Target: TfoX N-terminal domain-containing protein from Branchiibius, possibly a single domain of it: MEEIELLGRVRERLLTAGDVQEKRMFGSIAFMVNGTLRLAVGEKEDRVMMVRVDPEEYDEALAREGAAPAVMKARSMRNYLFLSDAAVVEDVDLQWWVDLALRSPDSTN

Starting binder: MTLKEYYNEFKEYIEKASEEKMELLESDPEGFTLRAMLAFGSKEPDEEYLKGIKKVIEKLLKQ

Predicted structure:
């Protein structure tokens, strides 16, 4: 799936999400929603998206196809998951992930 | 220190920090955002990102 196509699909689903700011970081697009990093869209096949998750929903979200722990240098980020393109091929699945990210706790939690 | 040196210091911090120091970083919204995008991104950091790293290092690591 091309990054431009996925960006459009994500932007459409954020139209009513409140205060959304896009920031380019490392060539990827970070979506700041009400001041919190809730989503990012990138170009790597195994991590086309990163989503912020509520800790109470983490295990359920991780069990979905295409979800993986967000890991850097063997350290996981407890509030985020990486998604492969398999996670978001279908619009119903993309919507589920966007909704999950939008209900995640604010960044200070 | 140069922006590149701050960036290298930030990466080493994430790699080597104790659990307590990682919690300090993660309690700061800007620091947490910069860490998350460092893990996710696949290209070279932008100048604005590097300035953010310097700011976070100076705020959190210079107590």

All structures and effects on binding described here were computed, not measured.

## Mutant 1: E26M

Binder E26, in helix 2, had no steady contact with the target. Methionine there was predicted to be harmful, and the starting binder remained the working design. The mutant could not be placed reliably on the target, and the contacts did not explain why.

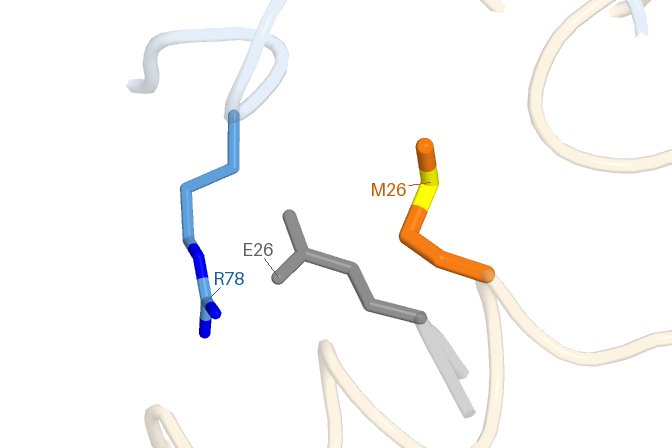
E26M near target R78, with the old side chain gray, the new one orange and target residues blue. In every panel, a dashed line is a polar contact in that particular model; the discussion ignores those that don't recur across predictions.

## Mutant 2: F40W+E44H

Binder F40, in helix 3, sat in a pocket formed by target S28, A40, V41, G42, R47, V48, M49, M50 and F82, and its backbone hydrogen-bonded to R47. The binder's loop residue E44 only grazed target F26. Predicted affinity fell sharply, and the pair was dropped. No dependable pose emerged. Tryptophan may have been too bulky for the pocket, but the mutations were not tested separately.

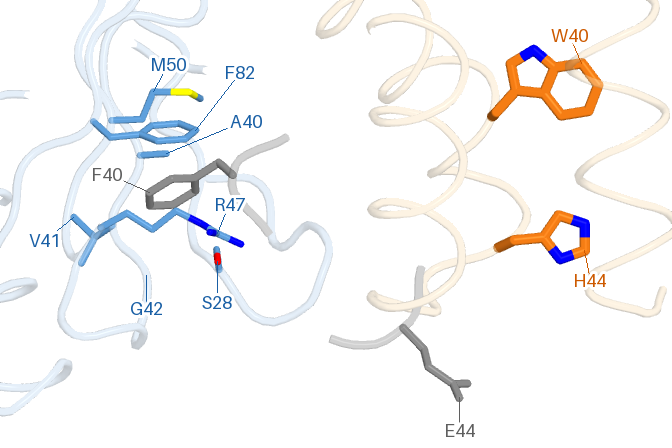
F40W+E44H laid onto the working design's pose, with target S28, A40, R47, M50 and F82.

## Mutant 3: R35L

Binder R35, in helix 3, lay against target M77 and hydrogen-bonded to the backbone of S76. The leucine mutant ranked worse and was set aside. Its position on the target was uncertain. Leucine is hydrophobic enough to suit a methionine neighbor, but its side chain cannot donate a hydrogen bond, which may have mattered.

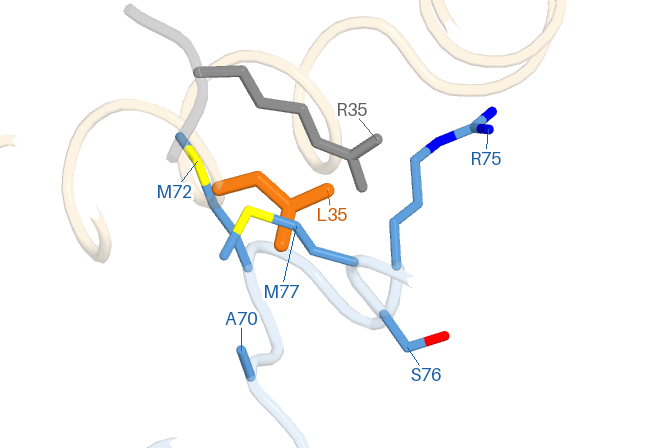
R35L overlaid on the working design's pose, beside target R75, S76 and M77.

## Mutant 4: F40H

Histidine replaced the binder phenylalanine that filled the pocket around target A40, M50 and F82. The mutant was predicted to bind far more weakly and was discarded. The modelling gave no trustworthy complex. Histidine is aromatic but smaller and more polar, probably a poor match for this largely hydrophobic site.

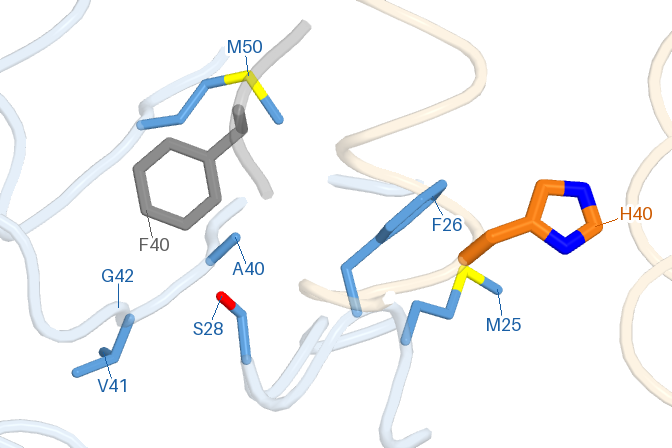
F40H on the working design's pose, among target S28, A40, V41, G42 and M50.

## Mutant 5: R35N

Asparagine took the place of binder R35, which touched target M77 and the S76 backbone. It underperformed in silico, so arginine stayed. The binding mode was unresolved. Asparagine can donate hydrogen bonds but, like leucine, is much shorter than arginine, suggesting that reach mattered here.

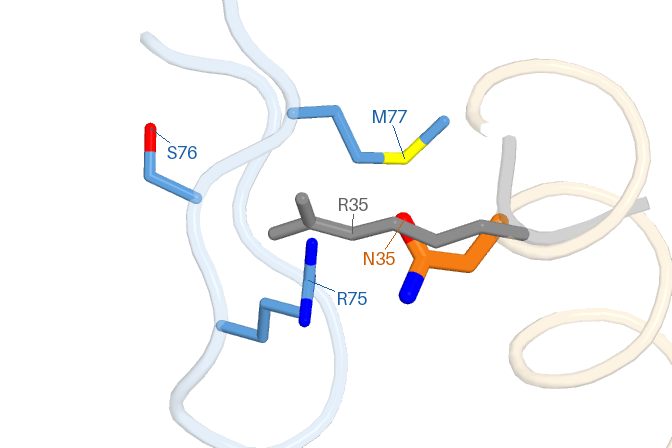
R35N beside target R75, S76 and M77.

## Mutant 6: F40I

Binder F40, the ring nestled against target M50 and F82, became isoleucine. Predicted affinity fell, though less steeply than with histidine, and the mutation was not kept. Again the pose was uncertain. Hydrophobicity probably counted for something, but a short, branched side chain may not fill the space as a flat ring does.

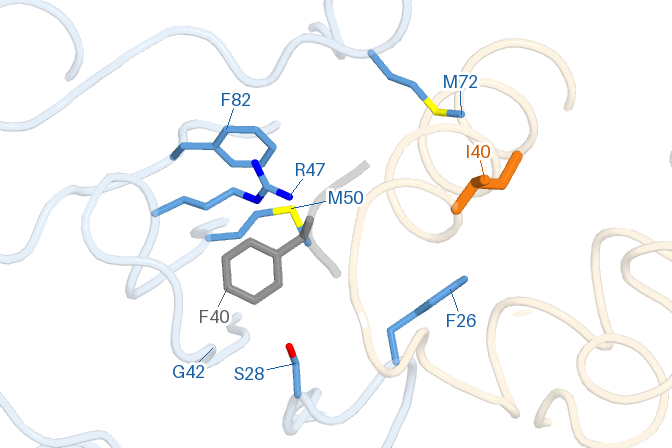
F40I superposed on the working design's pose, with target S28, G42, R47, M50 and F82.

## Mutant 7: D46Y

Binder D46, in the loop between helices 3 and 4, brushed target R24, M25 and F26. Tyrosine was predicted to be very harmful and was rejected. No reliable placement was found. Such light contacts did not account for the loss, although aspartate often stabilizes the start of a helix and may have done so here.

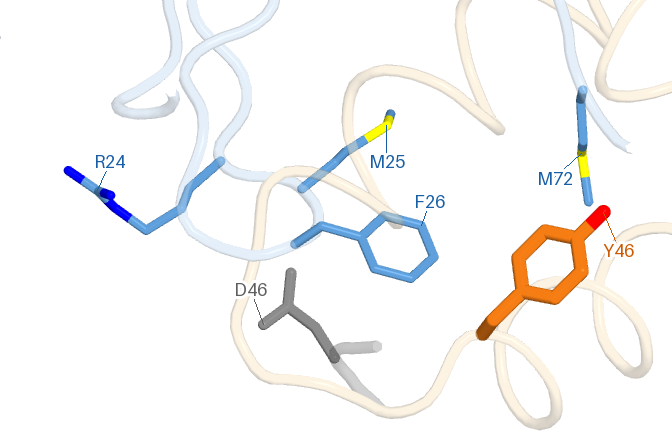
D46Y laid onto the working design's pose, near target R24, M25 and F26.

## Mutant 8: K43G

Binder K43, in the same loop, formed a salt bridge with target E43, rested on target F26 and shared a backbone hydrogen bond with it. The glycine mutant was predicted to bind more tightly and became the working design.

In this model G43 hardly touched F26, and binder G41 lost its backbone hydrogen bond to target R47. The contacts therefore did not explain the gain. Glycine may have let the loop adopt a less strained backbone shape.

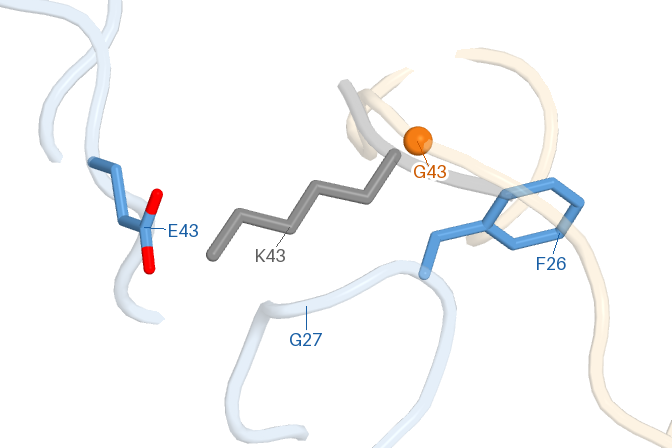
K43G with target F26, G27 and E43.

## Mutant 9: A17G

Binder A17, in the loop after helix 1, hydrogen-bonded through its backbone to target R75. With glycine there, the design ranked far worse, and alanine was retained. The complex could not be modelled with confidence. Glycine has the backbone atoms for that bond, so its extra flexibility may have left them poorly positioned.

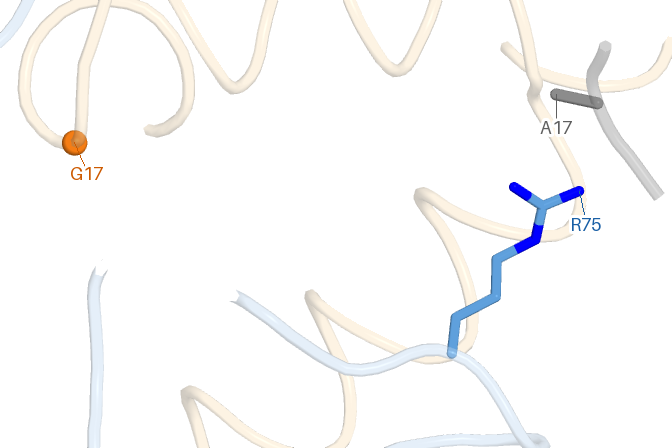
A17G on the working design's pose, next to target R75.

## Mutant 10: Y49W

Binder Y49, in helix 4, leaned on target M25 and F26. Predicted affinity rose with tryptophan, and Y49W joined K43G in the working design.

W49 kept those contacts, reached target K23 and hydrogen-bonded to the backbone of R24. Binder T33 gained contact with target M25, and binder M37 with target F26 and S28, while binder Y7 lost touch with F26. The broader ring and its NH donor plausibly suited this stretch of hydrophobic side chains and accessible backbone.

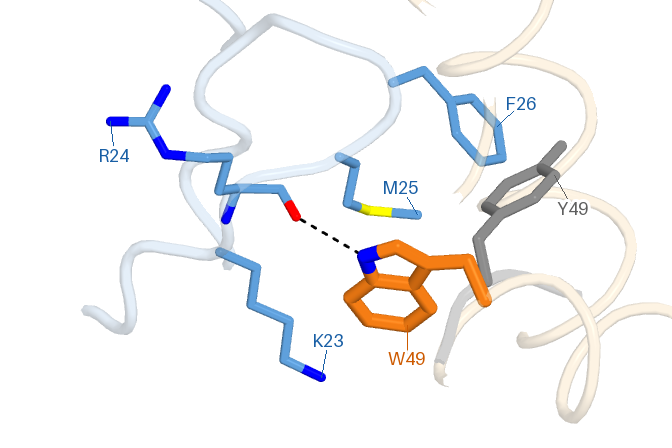
Y49W against target K23, R24, M25 and F26.

## Mutant 11: P45L

The binder's loop residue P45 sat against target F26. The leucine mutant underperformed badly in silico and went no further. It had no well-defined pose. Leucine could also offer a hydrophobic contact, so the loss of proline's backbone rigidity was a likely cause.

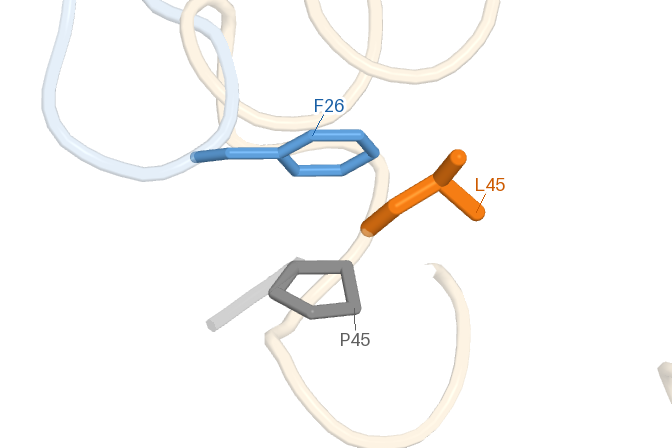
P45L overlaid on the working design's pose, beside target F26.

## Mutant 12: A17D+G43I

In the working design, both binder loop residues made hydrogen bonds through their backbones, A17 to target R75 and G43 to the backbone of target F26. Together the mutations were predicted to be very harmful, and neither was adopted. The pose became unreliable. Isoleucine may have restricted a loop that favored glycine, or aspartate may have disturbed the backbone near R75 despite its complementary charge.

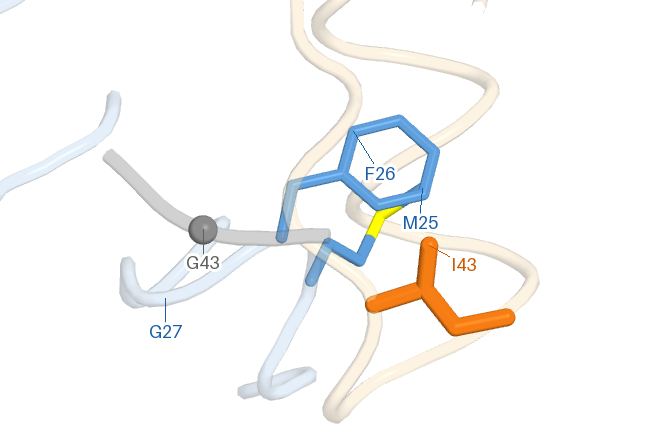
G43I laid onto the working design's pose, with target M25, F26 and G27.

## Mutant 13: L38N+G41K

Binder L38, in helix 3, touched target F26 and M72, while the backbone of binder G41, just past that helix, now hydrogen-bonded to target K44. This mutant was predicted to bind much more weakly and was abandoned. No convincing complex formed in the model. Asparagine removed a hydrophobic contact, and lysine put bulk and positive charge near K44; either could have been responsible.

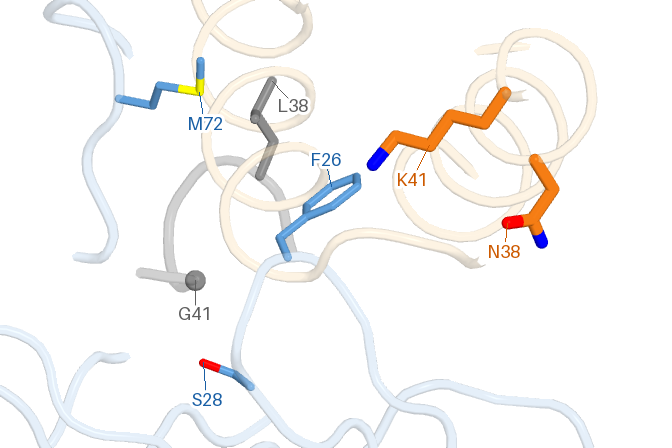
L38N+G41K superposed on the working design's pose, near target F26, S28 and M72.

## Mutant 14: R35H+A39R

In helix 3 of the working design, R35 contacted target M77, while A39 contacted target M72 and made a backbone hydrogen bond to R47. Predicted affinity dropped steeply, leaving the working design unchanged. The mutant's placement was doubtful. Histidine shortened position 35, as the earlier replacements had, and arginine may have crowded position 39, but their effects could not be separated.

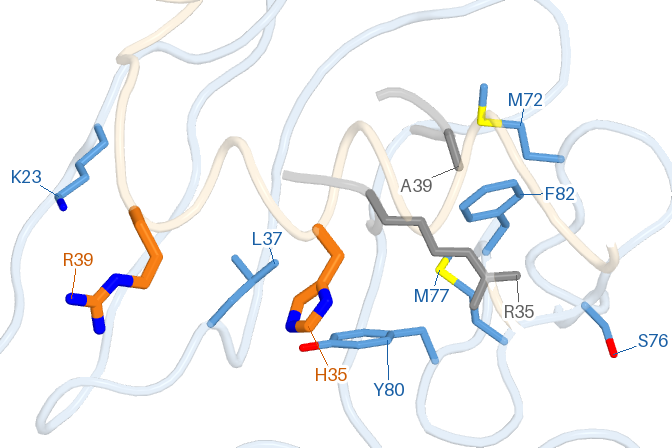
R35H+A39R on the working design's pose, with target M72, S76, M77, Y80 and F82.

## Mutant 15: F32E

Binder F32, early in helix 3, rested against target N79 and Y80. The glutamate mutant outperformed the working design in silico, so F32E was carried forward with K43G+Y49W.

E32 stayed against Y80 and formed a salt bridge with target R52, and binder A39 picked up contact with target M77. Glutamate's methylene groups probably preserved some packing while its carboxylate paired with a charge that phenylalanine could not use.

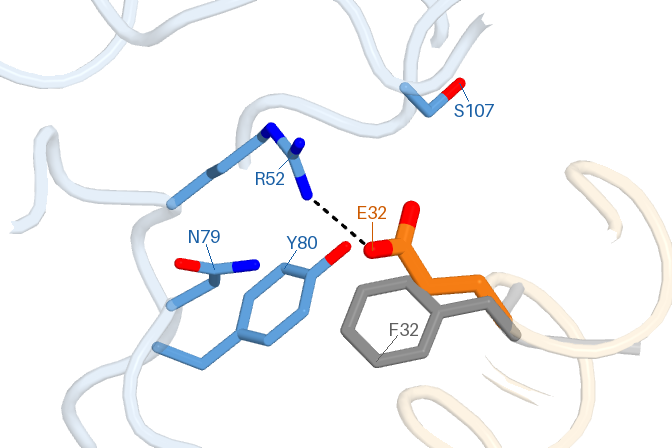
F32E with target R52, N79 and Y80.

## Mutant 16: I14V+I53A

Binder I14, in helix 1, touched target M72 and hydrogen-bonded through its backbone to R75. Binder I53, in helix 4, skimmed target F26. The double mutant ranked far worse and was not retained.

V14 kept the bond to R75 but lost M72, and A53 made no steady contact. Binder E15 lost a backbone hydrogen bond to target R75, binder S42 its bond to the target G27 backbone, and binder M37 its contact with target F26, although binder Y7 regained F26. Trimming both hydrophobic side chains may have loosened the interface, the binder's core or both.

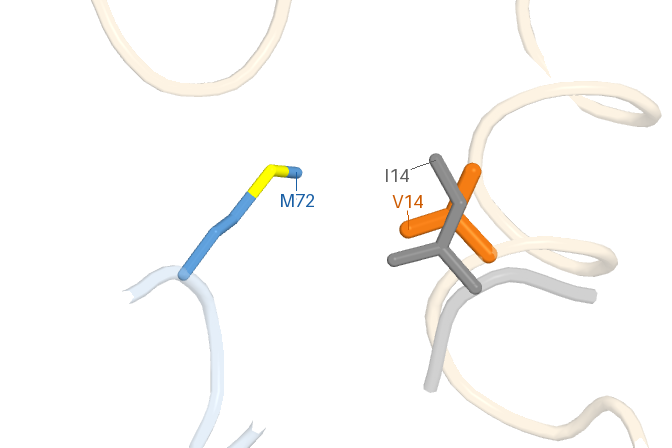
I14V beside target M72.

## Mutant 17: T33V

Binder T33, in helix 3, was surrounded by target M25, M32 and L37. Valine was predicted to weaken binding greatly, and threonine stayed. The pose was not dependable. Those hydrophobic neighbors did not explain the result, since valine is similar in size and less polar. The hydroxyl may have supported the binder's own structure.

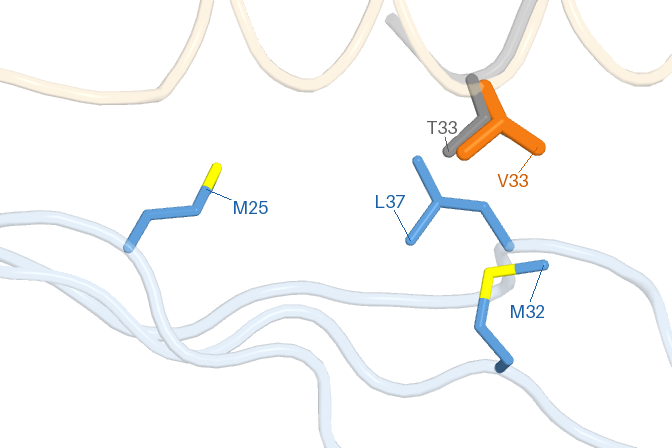
T33V among target M25, M32 and L37.

## Mutant 18: S42Q+W49D

The binder's loop residue S42 hydrogen-bonded to the backbones of target F26 and G27. Binder W49 covered target K23, M25 and F26 and bonded to the R24 backbone. The pair was predicted to bind more tightly, and both mutations entered the working design.

Q42 kept the backbone bond with F26, added hydrogen bonds to target E3, S28 and the E43 backbone, and lay along target G42 and E43. D49 still touched M25 and F26 and hydrogen-bonded to the F26 backbone. Binder E32 gained a hydrogen bond to target N79, binder L34 met target M25, and binder I53 settled against target F26. Glutamine's longer reach and aspartate's new bond may both have helped, but neither mutation was tested alone.

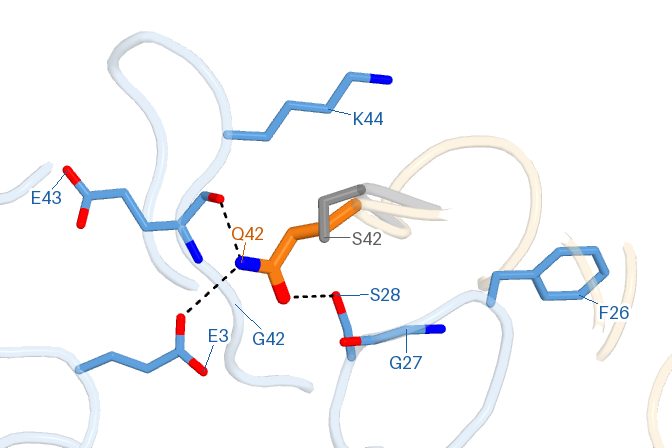
S42Q with target E3, F26, G27, S28, G42 and E43.

## The resulting design

The best design overall carried F32E+S42Q+K43G+Y49D relative to the start. It ranked far better than the starting binder, and its interface was predicted with confidence.

Final binder: MTLKEYYNEFKEYIEKASEEKMELLESDPEGETLRAMLAFGQGEPDEEDLKGIKKVIEKLLKQ

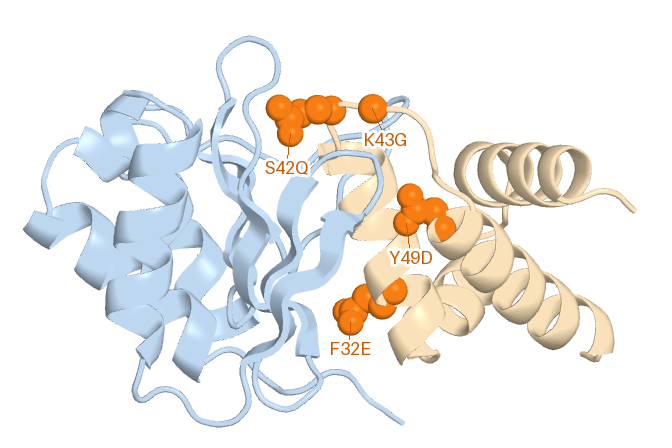
The whole final complex, with the target pale blue, the binder pale orange and side chains that differ from the start as orange spheres.

## What the predictions favor

Binder helix 3 carried the center of the modelled interface. The predictions favored phenylalanine at 40, in the pocket around target A40, M50 and F82, over smaller or more polar residues. Around it, binder L34, A36, M37, L38 and A39 supplied hydrophobic contacts, though none was tested alone. Threonine was preferred to valine at 33, and long arginine to leucine or asparagine at 35, even though it ended up near the like charge of target R75. At 32, glutamate facing target R52 was favored over phenylalanine.

Along target M25 to S28, the predictions favored a loop with glycine at 43, proline at 45 and aspartate at 46. Glutamine at 42 and aspartate at 49 were supported only as a pair. Both tryptophan and aspartate at 49 touched M25 and F26 while hydrogen-bonding to target backbone, so a large ring was not essential there.

On the other flank, binder I14 met target M72, and the backbones of I14 and A17 held target R75. The predictions argued against glycine at 17, shrinking I14 and I53 together, and replacing binder E26 or D46 with methionine or tyrosine, respectively, even though those acidic residues made little or no contact with the target.